A histidine on one helix of the Phi PVL-like protein sits at the center of the site covered by this 87-residue helical minibinder. All the structures here, and every rise or fall in binding, are computed predictions that no experiment has checked.

Target sequence: MYSKESIVNMIGTHKMKCNVLADVIPEYDSNSIAQYGIQATLPKPQGENSSKVEDVVVRLERANKRYAQMLKEVEFINQSQQKLGHVDFCFLELLKKGYNRDAIIKKMPNSKLNRNNFLARRDELAEKIYLLQ

Starting binder: MKERDKKIKEFKEKFKKASKEERGEILQGLLDKVKEIKEKGDKGDEETALEANKKLHFYGLILAEIAGLSKEHKDLSDEITKVVEEN

The two are predicted to dock like this:
């Protein structure tokens, strides 16, 4: 289960994580992975080429685990968002897109958001998401 | 999600190009639509209410995207927001 502090961080890093995932996931055909699985029984050349291929495989597995965690966090925020009331849904969407405080306030003139309460309202949003778990 | 964002962008561009009178007509149509969605959700079962809620989320995003272009029709945009927020 994610803490409130983790959820605040996930909101603030959501755009960055989506950008990272978009750079790596579109390069992998999901049908190819499902069709072949992890059956990469490649012929292993001897010597230095075999060592370099193994380094790439290890790096991809480590990168895939980190990307898997990023995807879990992105999906958690997105799934939680669907359960929010409409004002909170919109507020989270704008935060996810990386709009700054003043831009969000302008886009939501009826929300009672202002410069003084913005961070408190974000923290309240994170608390609501925390309680949905 | 990209498909939703494309629809929002297309709506914004249409709204941006519209005259003052056309913007009023578009907003009245939105008001009528959100009232219909809200009524269906309120009268429906739990699954219908959840579907209506998703549609109202979408129109909330539309309102945010055109907020800077809707100042001349503030009372209409406020009324739409009120319907969306009443869930």
């Amino acid at each position: 289960m994610y803490s409130k502090e983790s959820i605040v961080n996930m909101i603030g890093t959501h755009k960055m994580k989506c950008n990272v995932l978009a750079d790596v996931i579109p390069e992998y055909d999901s049908n190819s992975i499902a069709q072949y699985g992890i059956q990469a029984t490649l012929p292993k050349p001897q010597g230095e080429n075999s060592s370099k291929v193994e380094d790439v495989v290890v790096r991809l597995e480590r990168a895939n685990k980190r990307y898997a965690q990023m995807l879990k966090e992105v999906e958690f925020i997105n799934q939680s968002q669907q359960k929010l009331g409409h004002v909170d849904f919109c507020f989270l969407e704008l935060l996810k897109k990386g709009y700054n405080r003043d831009a969000i306030i302008k886009k939501m003139p009826n929300s009672k958001l202002n410069r003084n309460n913005f961070l408190a309202r974000r923290d309240e949003l994170a608390e609501k998401i925390y309680l949905l778990q | 999600m990209k498909e939703r964002d494309k629809k929002i962008k297309e709506f914004k561009e249409k709204f941006k190009k519209a005259s003052k009178e056309e913007r009023g007509e578009i907003l009245q149509g939105l008001l009528d639509k959100v009232k219909e969605i809200k009524e269906k959700g309120d009268k429906g079962d739990e699954e219908t209410a959840l579907e209506a809620n998703k549609k109202l989320h979408f129109y909330g995003l539309i309102l945010a995207e055109i907020a800077g272009l809707s100042k001349e029709h503030k009372d209409l945009s406020d009324e739409i927001t009120k319907v969306v927020e009443e869930n």

That histidine is the target's His86, and the binder initially surrounds it with Asn53, Leu56 and His57 from helix 3, Val84 from helix 4, and the terminal Asn87. Further along, helix 3 crosses target Phe89 and Cys90 and reaches Lys107, while helix 1 faces target Glu93 and Lys97. Each mutant is built from and compared with the running best, which begins as the starting binder.

## Mutant 1: positions 68 and 78

Gly68 to Glu with Asp78 to Ser increases predicted affinity. The glycine has no steady partner, whereas Glu68 just reaches target Lys106. On helix 4, Ser78 gives up the aspartate's hydrogen bond to target Asn110. An acid near the lysine may outweigh that loss, though neither mutation is tested alone. Both carry forward.

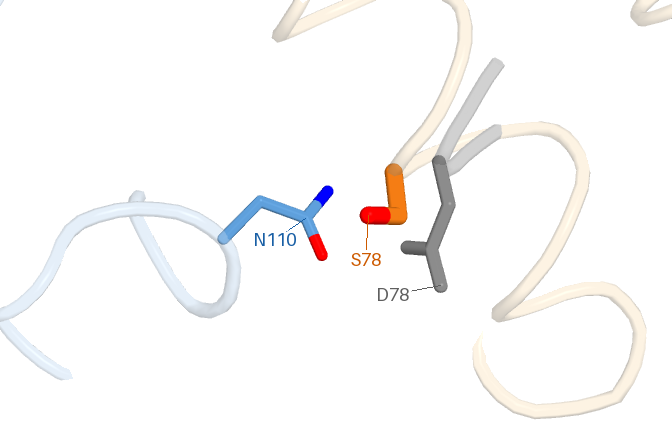
Asp78 to Ser beside target Asn110, with the old side chain in gray, the new one in orange and the target in blue. Dashes in these pictures mark polar contacts in a single prediction; the text goes by what most predictions agree on, which may be fewer bonds.

## Mutant 2: positions 2, 53 and 78

With Lys2 to Ser, Asn53 to Lys and Ser78 to Asp, predicted affinity increases. Position 2 trades a salt bridge to target Asp29 and contact with Asn31 for a hydrogen bond to target Gln35 and contact with Tyr36. Binder Arg4 adds a backbone hydrogen bond to that tyrosine. Asn53 hydrogen bonds to target His86, while the longer Lys53 reaches the target backbone at Lys83. Asp78 restores the bond to target Asn110, which suggests that Ser78 was only a passenger. All three mutations are kept.

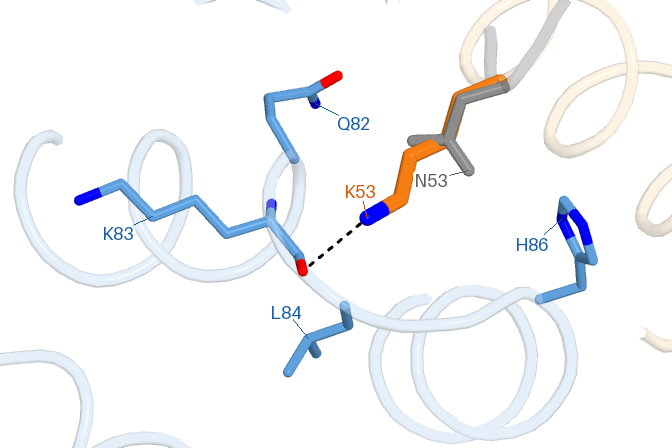
Asn53 to Lys, with target Gln82, Lys83, Leu84 and His86.

## Mutant 3: positions 2, 56 and 65

Ser2 to Leu, Leu56 to Gln and Glu65 to Gln sharply decrease predicted affinity, and the binder cannot be placed reliably. Leucine lacks the hydroxyl for bonding to target Gln35, Gln56 makes a nonpolar contact with target His86 polar, and neutral Gln65 cannot form the salt bridge to target Lys107. Any of these could contribute, and none is kept.

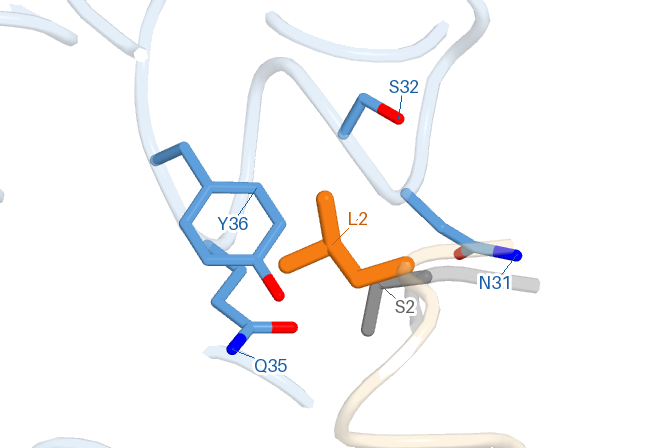
Ser2 to Leu laid onto the earlier pose, near target Gln35 and Tyr36.

## Mutant 4: positions 5 and 68

Pairing Asp5 to Tyr with Glu68 to Gln brings a large decrease in predicted affinity. In the running best, Asp5 forms a salt bridge with target Lys97, and Glu68 now forms one with target Lys106. The mutant has no trustworthy pose, plausibly because both charge pairs disappear at once, so the acids stay.

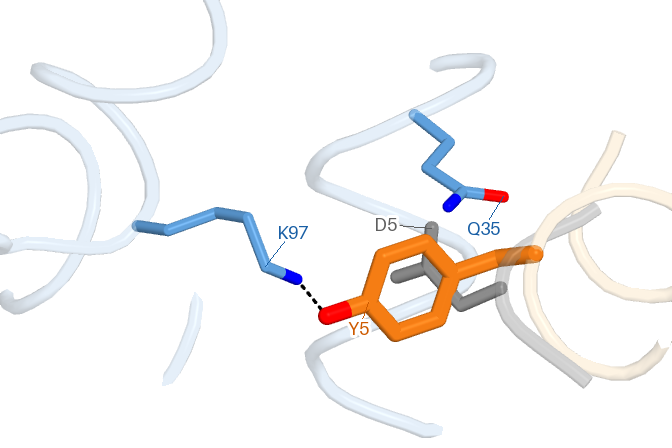
Asp5 to Tyr, with target Gln35 and Lys97.

## Mutant 5: positions 4, 53 and 74

After Arg4 to Ser, Lys53 to Val and Lys74 to Tyr, predicted affinity decreases steeply and the binding mode becomes uncertain. Serine cannot replace the arginine's salt bridge to target Glu93, and valine's side chain has no donor for the target backbone at Lys83. Lys74 only grazes target Asn110, making it the least obvious suspect. The running best stands.

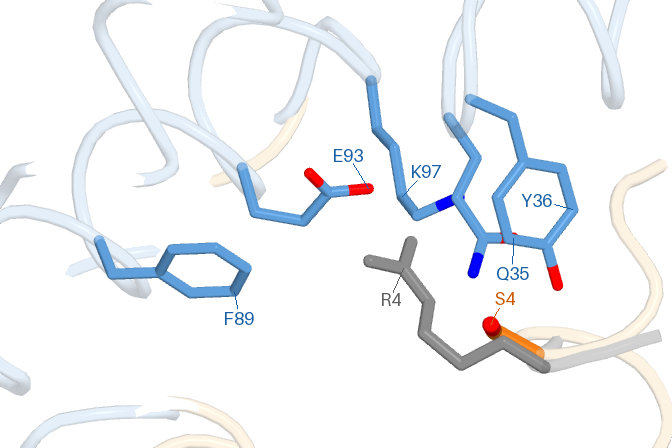
Arg4 to Ser on the earlier pose, facing target Gln35, Tyr36, Glu93 and Lys97.

## Mutant 6: positions 67 and 86

Ala67 to Gln plus Glu86 to Gln greatly decreases predicted affinity, and both are dropped. Ala67 rests against target Lys107 and Pro109, while binder Glu86 has no lasting target contact. Crowding at position 67 is the simplest reading, although there is no dependable structure to confirm it.

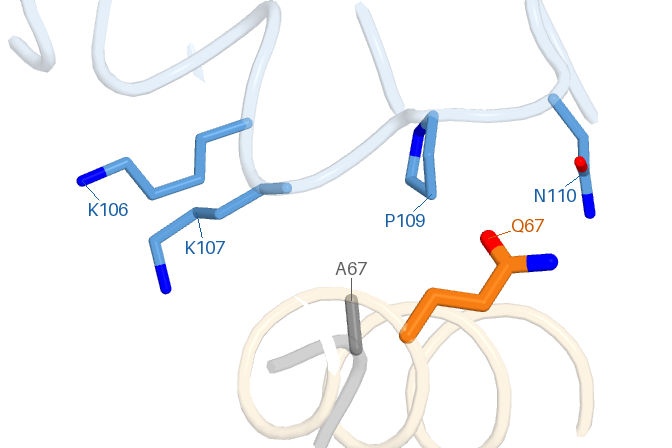
Ala67 to Gln on the earlier pose, beside target Lys107 and Pro109.

## Mutant 7: positions 53 and 57

Lys53 to Leu and His57 to Phe produce a large decrease in predicted affinity, with no convincing complex. The original side chains hydrogen bond to the target backbone at Lys83 and Leu84, respectively. Phenylalanine retains a ring that could lie against target His86 and Phe89, but neither replacement can make those bonds, which probably leaves polar groups unsatisfied. Neither is kept.

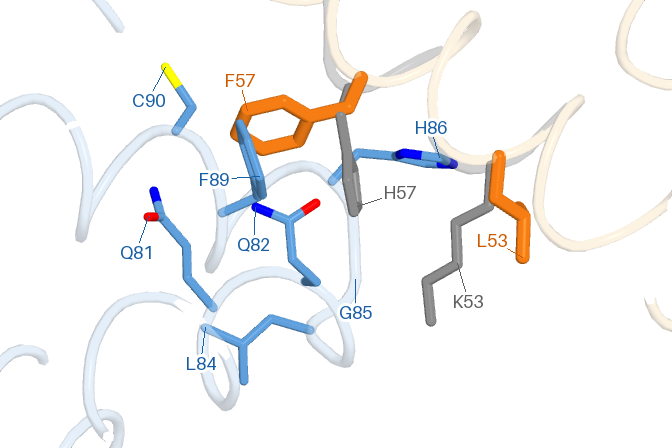
His57 to Phe and Lys53 to Leu on the earlier pose, around target Leu84, His86 and Phe89.

## Mutant 8: positions 1 and 68

When Met1 to His accompanies Glu68 to Phe, predicted affinity decreases strongly and no clear pose emerges. Met1 only brushes target Asp29 and Asn31, so the lost salt bridge from Glu68 to target Lys106 looks the likelier cause. That would agree with mutant 4, though neither isolates it. The running best is unchanged.

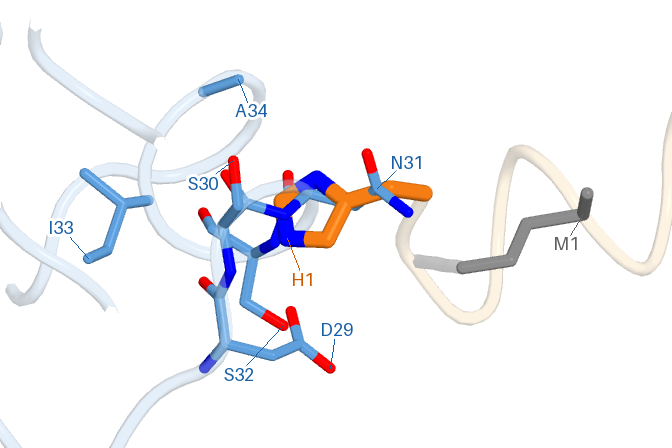
Met1 to His on the earlier pose, alongside target Asp29 through Ala34.

## Mutant 9: positions 65 and 67

Glu65 to Trp with Ala67 to Leu decreases predicted affinity by a wide margin. Both original residues contact target Lys107, but the mutant is modelled on another surface, with Leu67 against target Thr13, Met16, Lys17 and Met70, and Trp65 skimming target Arg66. Added bulk and a lost charge may spoil the original fit. Both mutations are discarded.

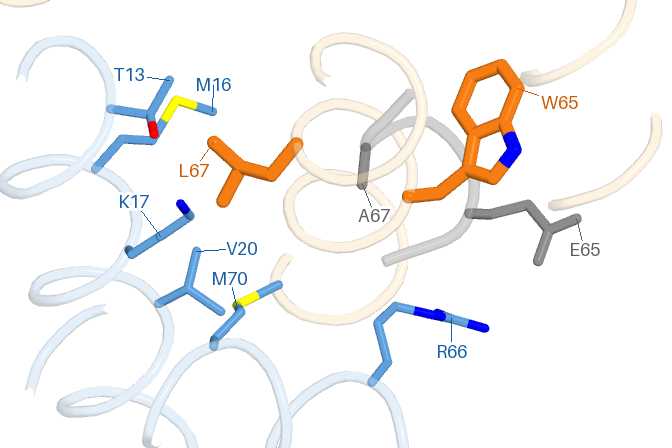
Ala67 to Leu and Glu65 to Trp near target Met16, Lys17, Arg66 and Met70, with the old binder laid onto the mutant's pose.

## Mutant 10: positions 57 and 85

His57 to Asn and Glu85 to Asn give a large increase in predicted affinity. Asn57 hydrogen bonds to target His86 instead of the Leu84 backbone, while staying against Phe89. Binder Lys53 rearranges too: it leaves target Lys83, bonds to the target backbone at Gln82 and Leu84, and lies against His86. Binder Arg4 loses its bond to target Tyr36, and position 85 touches target Val87 as before.

The smaller residue at 57 may give the lysine room to settle, but Asn85 could also contribute. This pair becomes part of the running best.

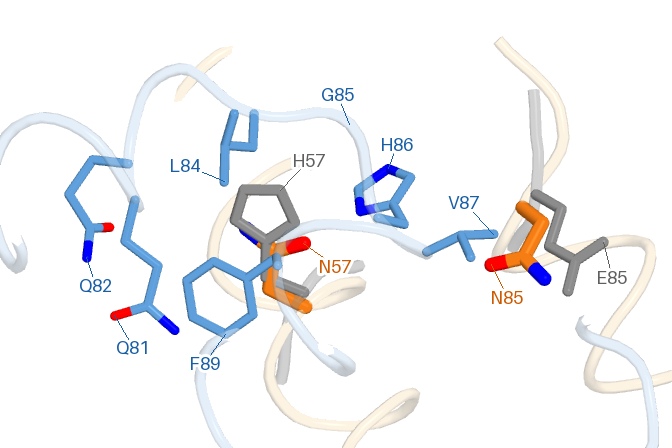
His57 to Asn and Glu85 to Asn, with target Gln82, Leu84, His86, Val87 and Phe89.

## Mutant 11: positions 57, 78 and 84

Combine Asn57 to Ser, Asp78 to Glu and Val84 to Arg, and predicted affinity decreases sharply, leaving the pose unresolved. Length may be the issue: serine could fall short of target His86, and glutamate could overshoot target Asn110. Arginine also puts a long, charged chain where valine meets that histidine. None carries forward.

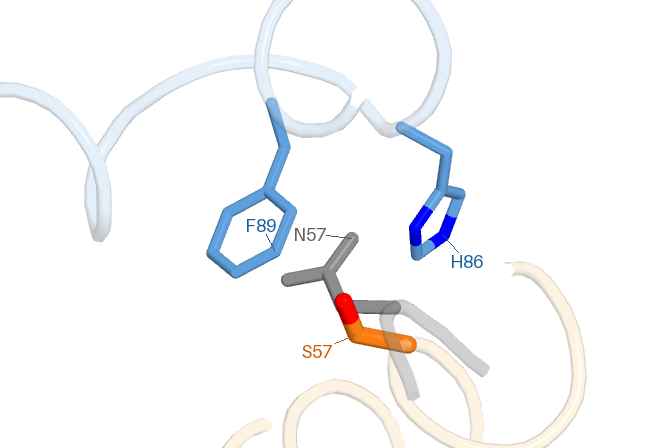
Asn57 to Ser on the earlier pose, next to target His86 and Phe89.

## Mutant 12: positions 5, 84 and 86

Asp5 to Val, Val84 to Leu and Glu86 to Thr cause a steep decrease in predicted affinity and are set aside. Val5 cannot pair with target Lys97, and Leu84 may fit target His86 less well than the compact valine. Binder Glu86 has no steady contact to lose. Without a reliable pose, these remain inferences.

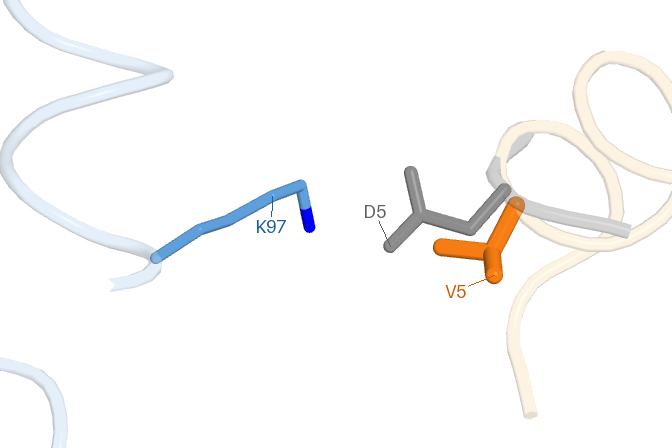
Asp5 to Val on the earlier pose, opposite target Lys97.

## Mutant 13: positions 56, 61 and 84

With Leu56 to Thr, Leu61 to Phe and Val84 to Gln, predicted affinity decreases greatly. The binder shifts, and position 61 moves from target Phe89, Cys90 and Glu93 to Glu93, Leu94 and Lys97. Binder Thr56 and Lys53 come away from target His86, and Gln84 hardly reaches it. New contacts, including a hydrogen bond from binder Glu65 to target Tyr99, apparently do not compensate. The running best holds.

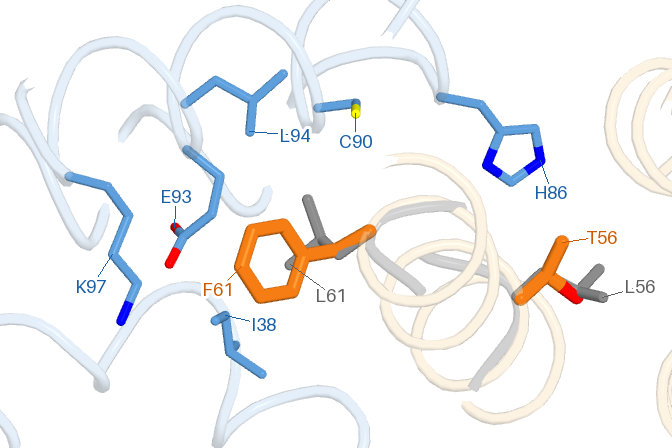
Leu61 to Phe and Leu56 to Thr near target His86, Glu93, Leu94 and Lys97, with the old binder laid onto the mutant's pose.

## Mutant 14: positions 57, 64 and 84

Asn57 to Leu, Ala64 to Leu and Val84 to Leu strongly decrease predicted affinity, with no credible placement of the binder. Leu57 cannot hydrogen bond to target His86, and the other leucines add bulk where small residues meet target Lys107 and His86. The extra hydrophobic surface probably does not fit, and it is not retained.

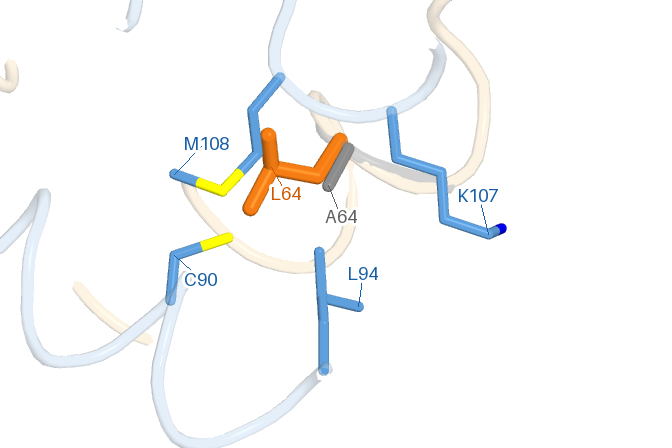
Ala64 to Leu on the earlier pose, among target Cys90, Leu94, Lys107 and Met108.

## Mutant 15: positions 57, 64 and 78

For Asn57 to Lys, Ala64 to Leu and Asp78 to Ser, the result is a large decrease in predicted affinity and an undefined pose. Ser78 is tolerated in mutant 1 despite losing the bond to target Asn110. Suspicion therefore falls on the long Lys57 beside target His86 and the bulky Leu64 beside target Lys107. All three are dropped.

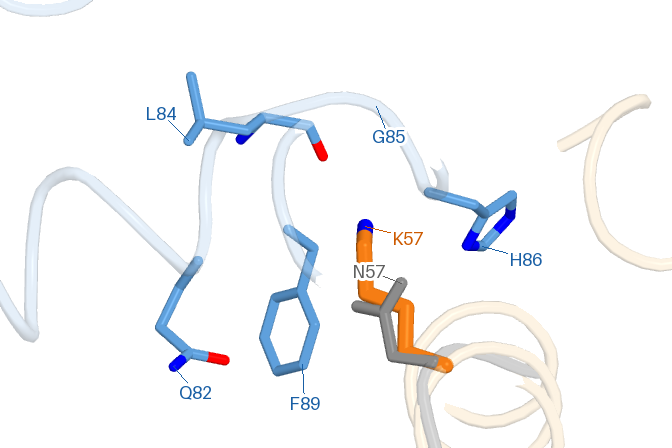
Asn57 to Lys on the earlier pose, near target Leu84, His86 and Phe89.

## Mutant 16: positions 4, 67 and 68

Arg4 to Glu, Ala67 to Leu and Glu68 to Asp decrease predicted affinity heavily and are not kept. Reversing the charge at position 4 removes its salt bridge to target Glu93. The binder relocates, with Asp68 pairing with target Arg66 and Leu67 on the same patch as in mutant 9. Since both relocated mutants share Leu67, that leucine may encourage the move.

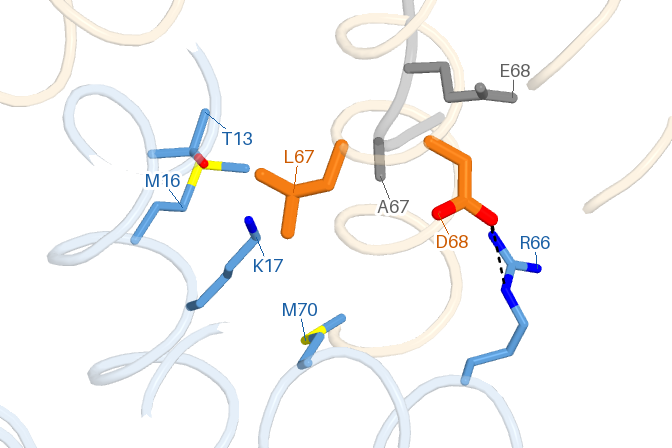
Ala67 to Leu and Glu68 to Asp near target Thr13, Met16, Arg66 and Met70, with the old binder laid onto the mutant's pose.

## Mutant 17: positions 5, 53 and 84

Following Asp5 to Arg, Lys53 to Asn and Val84 to Leu, predicted affinity decreases sharply. Arg5 loses the salt bridge to target Lys97 and only brushes target Gln35 and Tyr99. Asn53 still touches target His86 but lacks the lysine's backbone bonds, while Leu84 makes only faint contact with the histidine. These losses probably add up, and the running best remains.

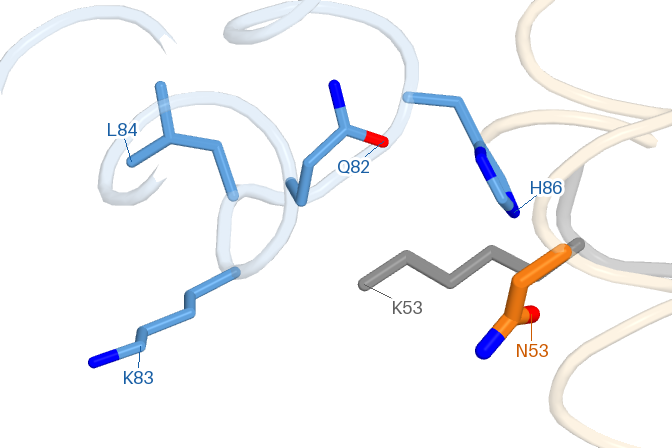
Lys53 to Asn, with target Gln82, Lys83, Leu84 and His86.

## Mutant 18: positions 5, 53 and 67

Asp5 to Glu, Lys53 to Asp and Ala67 to Asp lead to a large decrease in predicted affinity, with no dependable complex. Asp53 cannot donate side-chain hydrogen bonds to the target backbone at Gln82 and Leu84, and Asp67 puts a charge into the close contact with target Lys107 and Pro109. Both seem more disruptive than lengthening the acid at position 5. None is adopted.

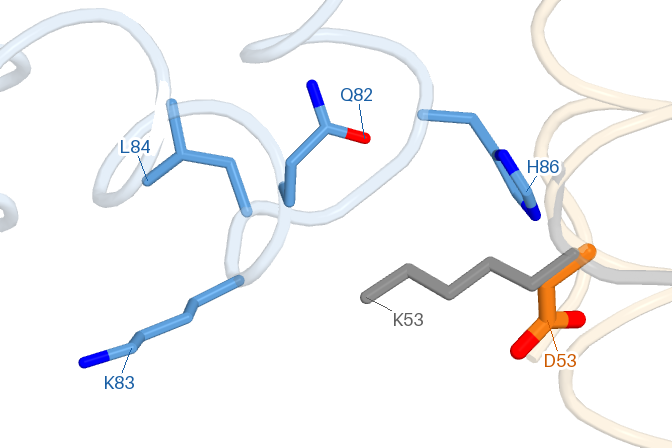
Lys53 to Asp on the earlier pose, beside target Gln82, Leu84 and His86.

## The best design

Mutant 10 is the best overall, with far higher predicted affinity than the start and a confidently modelled interface. It carries Lys2 to Ser, Asn53 to Lys, His57 to Asn, Gly68 to Glu and Glu85 to Asn, although Ser2 no longer shows a steady target contact.

Final binder: MSERDKKIKEFKEKFKKASKEERGEILQGLLDKVKEIKEKGDKGDEETALEAKKKLNFYGLILAEIAELSKEHKDLSDEITKVVNEN

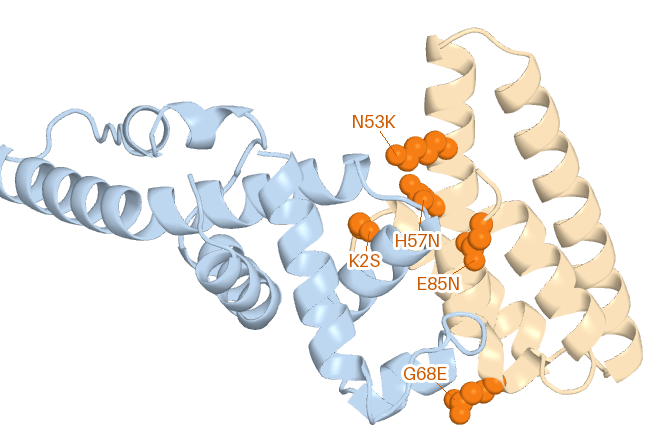
The whole final complex, with the target in pale blue, the binder in pale orange and side chains that differ from the start as orange spheres.

## What this target wants

Around target His86, the predictions favor hydrogen bonding supported by well-sized nonpolar side chains. On the binder, that means a long donor, Lys53, to reach the target backbone, a short amide, Asn57, to bond to the histidine, and Leu56 and Val84 to flank it. Binder Leu61 covers target Phe89 and Cys90, and the small Ala64 and Ala67 sit close against target Lys107.

At the edges, the predictions favor complementary charge: binder Arg4 with target Glu93, and binder Asp5, Glu65 and Glu68 by target Lys97, Lys107 and Lys106, respectively. On helix 4, Asp78 and Thr81 meet target Asn110, and Asn85 rests on target Val87.

The changes to avoid are extra bulk at binder positions 61, 64, 67 and 84, hydrophobic replacements at 53 and 57, and neutralizing or reversing the charges at 4, 5, 65 and 68. Because every mutant combines mutations, the predictions support this overall pattern more firmly than any single substitution.